# Side-chain swaps in a minibinder for a 2'-5' RNA ligase family protein

The target is a 2'-5' RNA ligase family protein from Actinomycetes, possibly a single domain of it.

Target sequence: MPTVELLLDDELDGRVRAVWALLADAGLPSLAEHRHPTNRPHLTLAAADALPPDGWLAAALGGLPLALRLDGALSVGGSRGSLVWAVVPSRALLQVQAAVSEVVRPRSPWMRPDLWTPHVTLMPRATPAQRAEAVRLLADLPAAEGGLVAARSYDEATRTVRELPAPR

The site spans a strand (A73 to V76), the loop after it (G77 to G81), a helix face (P128 to R136) and a patch around W110, L115 and T117.

Starting 84-residue minibinder: MKDKVIKDLEKMAEKEAKKKKKFDQADLILETYEIFKKNGFDPDSIEKRLELREKYLKLINKLKDPKAKKIAKYVFLMIFPPYH

In silico complex, binder last:
């Protein structure tokens, strides 16, 4: 499913990749196992079967960079859910997501601004037991700060990336 | 509040709040999914999770013990980002 994603600054990207490596070294599901160049730490703003034109997305994206604070590993989702590094929400980030959510239609209920929870994925498609093990492994994960510095659309099925215009 | 899942989540939060040690996030994950299994709740149904969400918010607001409330808020974050 195509996504609209924000990318992290280089330092924070490296910190996320280090956590990915730690999880992989422990034998847990990890995005470190995805070796394709398009695989990058990111924050997803919206997902849909079809995205609107890039000009609409660019207009809905606010000014970058946005400040980002990651604090705490969190188990999310259902029986094959994710472990995420939770994002401390900011007004600016919530406003950008709300604007993108207005142009990405039809959308699932979880893309509604009142249901959307910002995060950076650490471990995908994991059982509750795997997520519980990972949370114990990451019990002392310190908060990390950085910026959201670029935007893209990404289609995982085709591994196609389109850069969205950087705001001025 | 008559929902069996909500009653069991409340009991879990209150039980954990009475412990002298900090709550263990891993135990909360495992207990939450055992509560879902025990009560036939489908955690993969977005519709059912959204219905549960409204009931669970009411539970959080009714809890008087600050520690139980903190635990319940943590479990809320775990259940109710439905994707990513």
């Amino acid at each position: 499913m195509p996504t609209v994603e924000l990318l992290l600054d280089d330092e924070l990207d490296g910190r996320v990749r280090a956590v990915w490596a730690l999880l992989a070294d422990a034998g847990l599901p990890s995005l470190a196992e995805h070796r394709h160049p398009t695989n990058r730490p990111h924050l997803t703003l919206a997902a849909a079967d079809a995205l609107p034109p890039d000009g609409w997305l660019a207009a809905a994206l606010g000014g970058l960079p946005l400040a980002l604070r990651l604090d705490g590993a969190l188990s999310v989702g259902g029986s094959r859910g994710s472990l995420v590094w939770a994002v401390v929400p900011s007004r600016a980030l919530l406003q950008v997501q709300a604007a993108v959510s207005e142009v990405v239609r039809p959308r699932s209920p979880w893309m509604r601004p009142d249901l959307w929870t910002p995060h950076v994925t650490l471990m995908p498609r994991a059982t509750p037991a795997q997520r519980a093990e990972a949370v114990r492994l990451l019990a002392d994960l310190p908060a990390a700060e950085g910026g959201l510095v670029a935007a893209r659309s990404y289609d995982e099925a085709t591994r196609t990336v389109r850069e969205l215009p950087a705001p001025r | 509040m008559k929902d069996k899942v909500i009653k069991d989540l409340e009991k879990m939060a209150e039980k954990e709040a009475k412990k002298k040690k900090k709550f263990d996030q891993a135990d909360l994950i495992l207990e939450t999914y055992e509560i879902f299994k025990k009560n036939g709740f489908d955690p993969d149904s977005i519709e059912k999770r959204l219905e549960l969400r409204e009931k669970y918010l009411k539970l959080i607001n009714k809890l008087k013990d600050p520690k139980a409330k903190k635990i319940a808020k943590y479990v809320f974050l775990m259940i109710f980002p439905p994707y990513h």

However plausible they look, all structures and binding effects here are computed, not measured. Each variant carries one swap in the binder and is compared with the reference, the best design so far.

## I46D

Q: I46, in binder helix 3, rests against target W110. Does I46D gain or lose predicted affinity?

A: Neither, so the reference stays. The aspartate hydrogen-bonds to W110, perhaps making up for the lost hydrophobic contact.

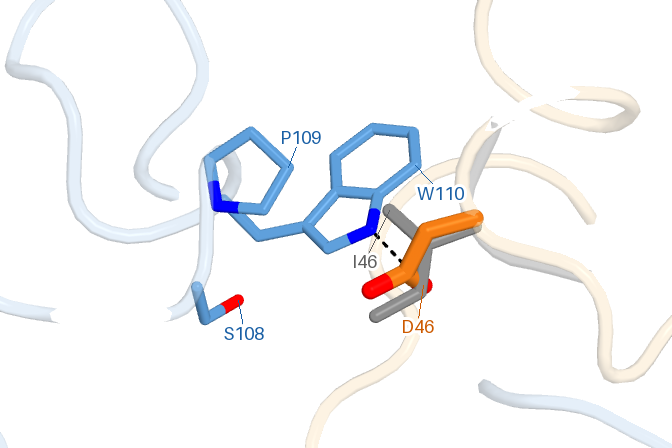
I46D beside target P109 and W110, with the old side chain gray, the new one orange and target residues blue. In every panel, a dashed line is a polar contact in that particular model; the description keeps to bonds found in a majority of the models.

## P81T

Q: Binder loop residue P81 lies against target V76 and T117. Which way does P81T shift predicted affinity?

A: It hardly moves, and proline stays. Threonine keeps both contacts, suggesting that another compact side chain can serve here.

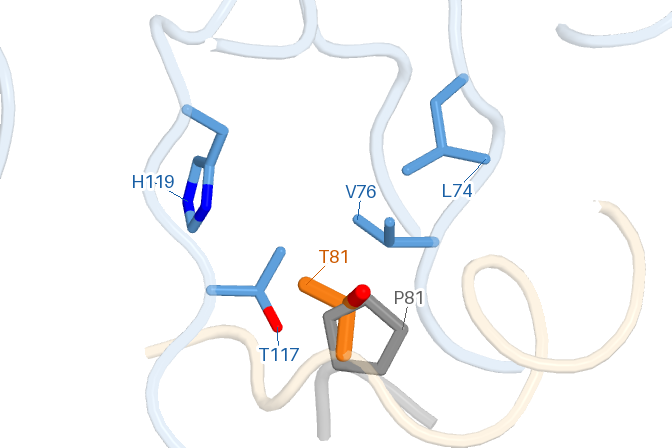
P81T with target L74, V76, T117 and H119.

## Y33H

Q: Y33, in binder helix 2, touches target G78 and P128 and hydrogen-bonds to R131 and the G77 backbone. In the model, does Y33H tighten or loosen the complex?

A: It tightens the modelled complex and becomes the reference. Histidine keeps all but the G77 bond. Binder M78 now makes a backbone hydrogen bond with target G77, and binder P43 meets target G78. The smaller ring may let the target loop settle closer.

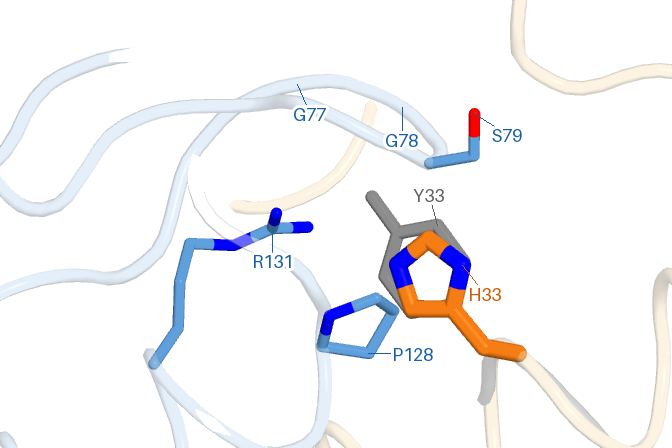
Y33H with target G77, G78, P128 and R131.

## L50A

Q: In the new reference, L50 of binder helix 3 contacts target W110. Does L50A show enhanced predicted affinity?

A: No, it is diminished, so leucine stays. Alanine makes no lasting target contact, and binder I46 and L77 lose hold of target W110 and L74. A methyl group is probably too short to support this hydrophobic patch.

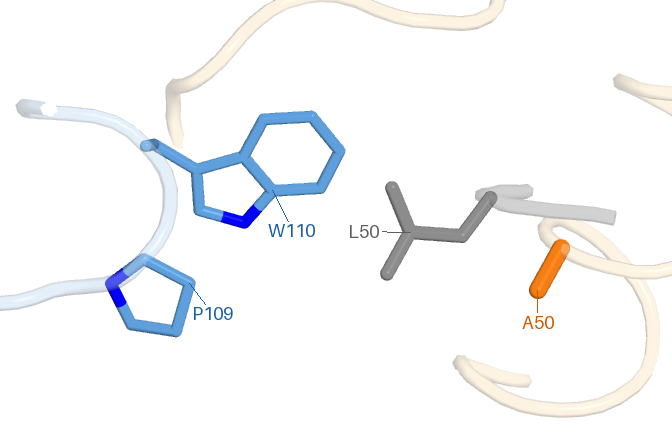
L50A with target P109 and W110.

## D27E

Q: D27, in binder helix 2, forms a salt bridge with target R136. Does predicted binding go down after D27E?

A: No, it stays about level, and aspartate is retained. Glutamate only grazes R136, so this particular bridge seems dispensable, perhaps because binder D24 also pairs with that arginine.

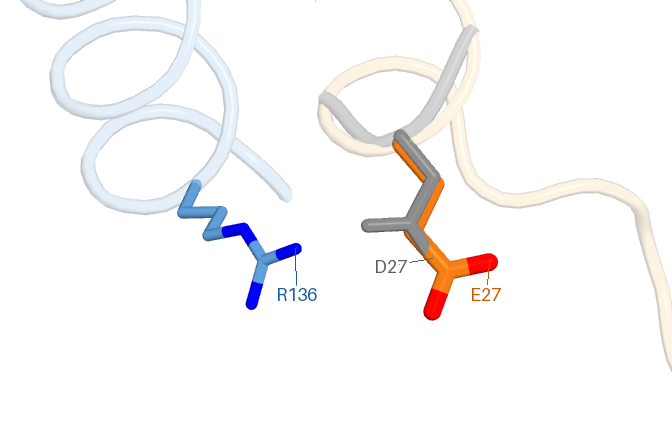
D27E with target R136.

## L77M

Q: L77, in binder helix 4, leans on target L74. How is L77M expected to bind compared with the reference?

A: Much as the reference does, so nothing changes. Methionine keeps the L74 contact, although binder P81 leaves target V76. Either hydrophobic side chain appears adequate.

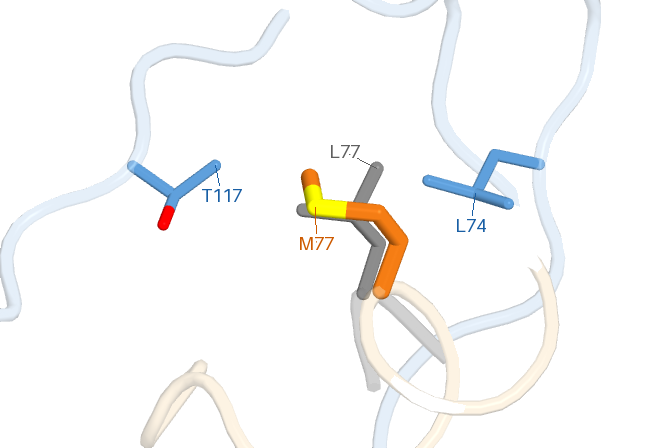
L77M with target L74 and T117.

## I29A

Q: I29, in binder helix 2, nestles among target S75, P128, A132 and V135. Is I29A predicted to lose or gain affinity?

A: It loses a great deal in the prediction and is dropped. Alanine merely brushes S75. Binder L30 reaches target P128, but that probably cannot fill the space left between the target's strand and helix.

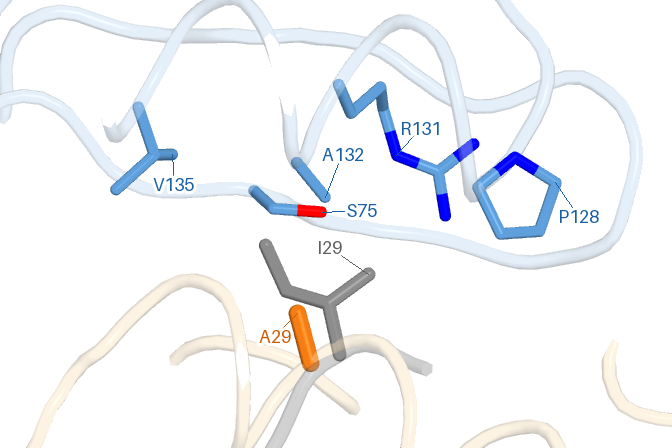
I29A with target S75, P128, A132 and V135.

## L50V

Q: Binder L50 sits against target W110. In which direction does L50V move predicted affinity?

A: Downward, so leucine remains. Valine leaves W110 and hardly reaches target L115. Binder R53 loses L115, and the backbone bond from binder M78 to target G77 disappears. As with alanine, insufficient reach is a likely cause.

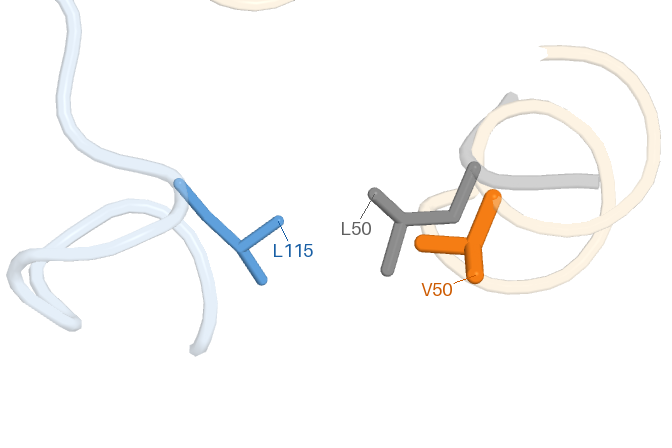
L50V with target L115, the old binder overlaid on the new pose.

## A26I

Q: A26, in binder helix 2, faces target A132 and R136. Does A26I tighten or loosen the modelled complex?

A: It loosens it greatly in the model, and alanine is kept. Isoleucine adds contact with target V135, but binder D24 and D27 both lose their salt bridges to R136. The extra bulk probably pushes that arginine away from its partners.

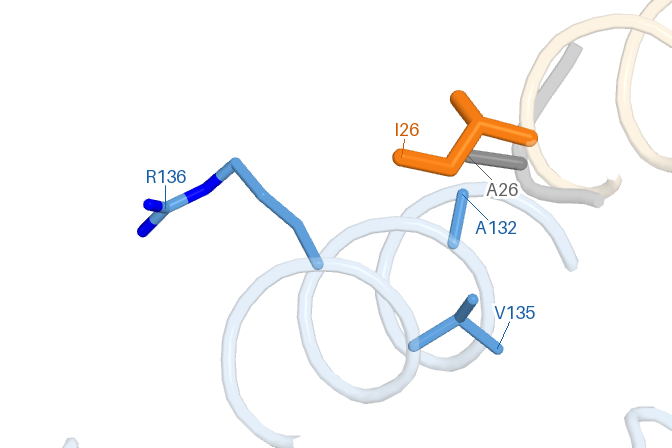
A26I with target A132, V135 and R136.

## P82Y

Q: Binder loop residue P82 touches target W110. Is predicted affinity enhanced by P82Y?

A: No, it is comparable, and proline stays. Tyrosine also lies against W110. Elsewhere, binder Q25 and Y83 gain contacts while L77 and P81 lose some, and these changes may cancel out.

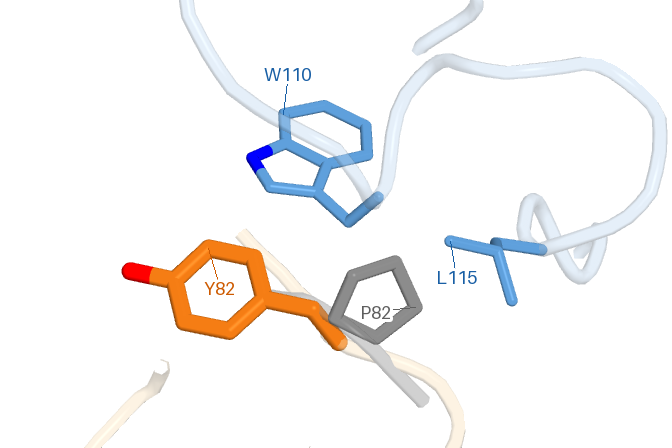
P82Y with target W110 and L115.

## D44L

Q: Binder loop residue D44 hydrogen-bonds to both the side chain and backbone of target S79. Does D44L lower predicted binding?

A: Yes, steeply, so it is set aside. Leucine's side chain cannot hydrogen-bond and finds no stable target contact. Binder D42 bonds to S79 instead, but binder H33 and P43 lose target G78. Aspartate probably holds this target loop in place.

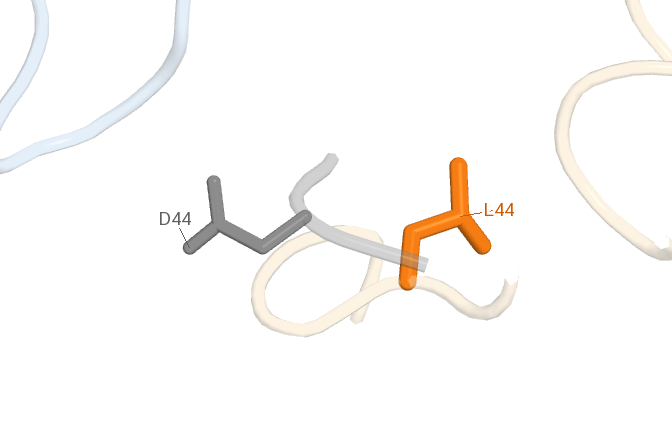
D44L, with the old binder overlaid on the new pose and no target residue near enough to draw.

## Q25P

Q: In the reference, Q25 of binder helix 2 touches target V135 and hydrogen-bonds to the backbone of A73 and S75. How does the predicted binding of Q25P compare?

A: It is predicted to bind more tightly and becomes the reference. Proline keeps only the V135 contact. Binder Y83 gains a hydrogen bond to the target T117 backbone, and binder H84 a backbone bond with target G78, though the bond from binder M78 to target G77 goes. Proline often suits a helix's first turn and may steady this one, but the local contacts do not explain the gain.

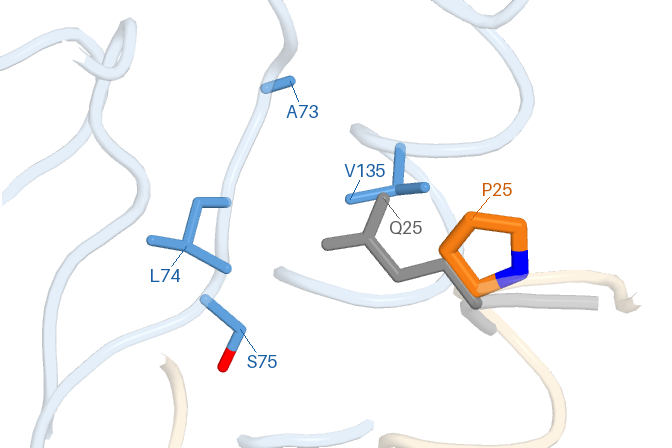
Q25P with target A73, L74, S75 and V135.

## Y74W

Q: Y74, in binder helix 4, rests on target L74. Does Y74W gain or lose predicted affinity?

A: It loses heavily in the prediction, so tyrosine stays. Tryptophan still touches L74, but binder L77, P81 and Y83 lose contact with target L74, T117 and W110, respectively. Despite some new contacts elsewhere, the larger ring may unseat the binder's C-terminal stretch.

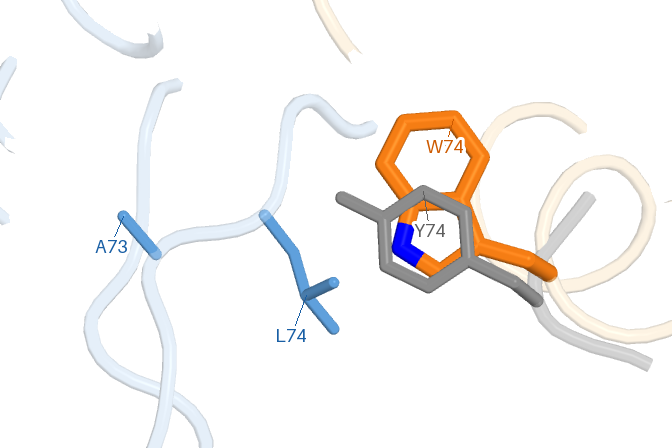
Y74W with target A73 and L74.

## R49E

Q: R49, in binder helix 3, only skims target G77 and G78. Which way does R49E shift predicted affinity?

A: Sharply downward, and arginine is retained. The binder shifts position, glutamate meets target W110, and binder P82 loses W110 and L115. Reversing the charge may upset the region near acidic binder D44, though the contacts leave the cause uncertain.

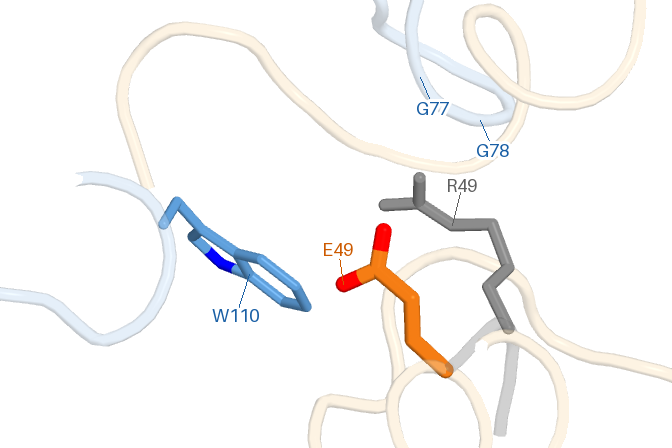
R49E with target G77, G78 and W110.

## D44E

Q: Binder D44 sits against target S79, hydrogen-bonding to its side chain and backbone. In the model, does D44E tighten or loosen the complex?

A: The modelled complex loosens greatly, so aspartate stays. Glutamate bonds to the target G78 backbone instead, the pose moves, and binder P82 loses target W110 and L115. Since leucine and glutamate both fare badly, the position probably needs aspartate's short reach as well as its polarity.

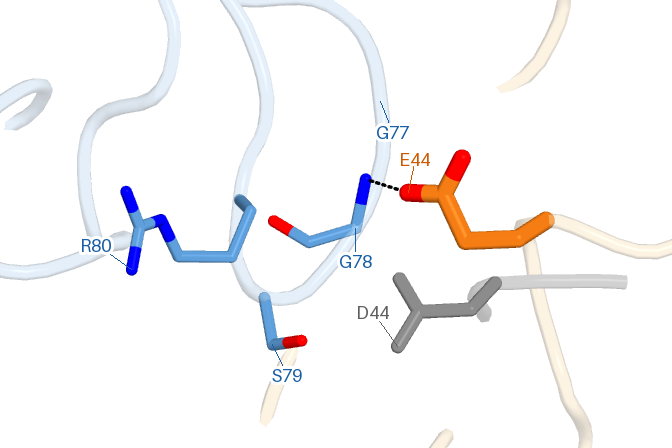
D44E with target G77, G78, S79 and R80.

## What this target favors

The best design carries Q25P/Y33H. It is predicted to bind far better than the start, with a confidently modelled interface.

Final sequence: MKDKVIKDLEKMAEKEAKKKKKFDPADLILETHEIFKKNGFDPDSIEKRLELREKYLKLINKLKDPKAKKIAKYVFLMIFPPYH

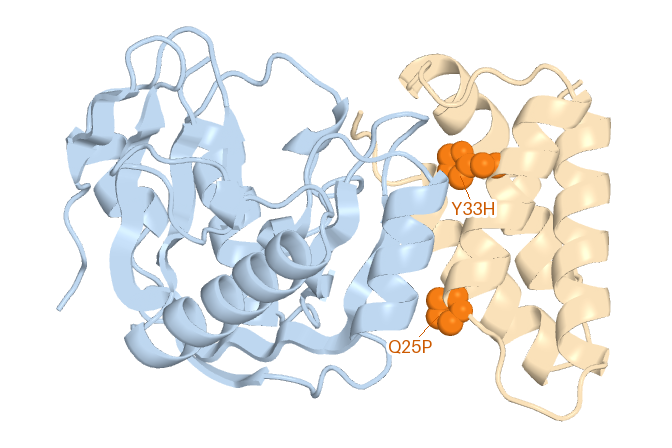
The whole final complex, with the target pale blue, the binder pale orange and side chains that differ from the start as orange spheres.

Along the target helix, the predictions favor a substantial hydrophobic side chain at binder position 29 and a small one at 26, leaving room for binder D24 and D27 to pair with target R136. They prefer proline to glutamine at binder 25, against target V135, and histidine to tyrosine at 33, between target G78 and P128.

At target S79, they favor aspartate at binder 44. They also favor keeping binder R49 and L50, although neither has a steady target contact in the final model. Against target L74, tyrosine suits binder 74, and either leucine or methionine suits 77. The binder's tail, P81 to H84, covers the patch around target W110 and T117 and bonds to G78.

The swaps tried at binder 27, 46, 77, 81 and 82 make little predicted difference. The predictions argue against shrinking 29 or 50, enlarging 26 or 74, reversing the charge at 49, and making 44 longer or nonpolar.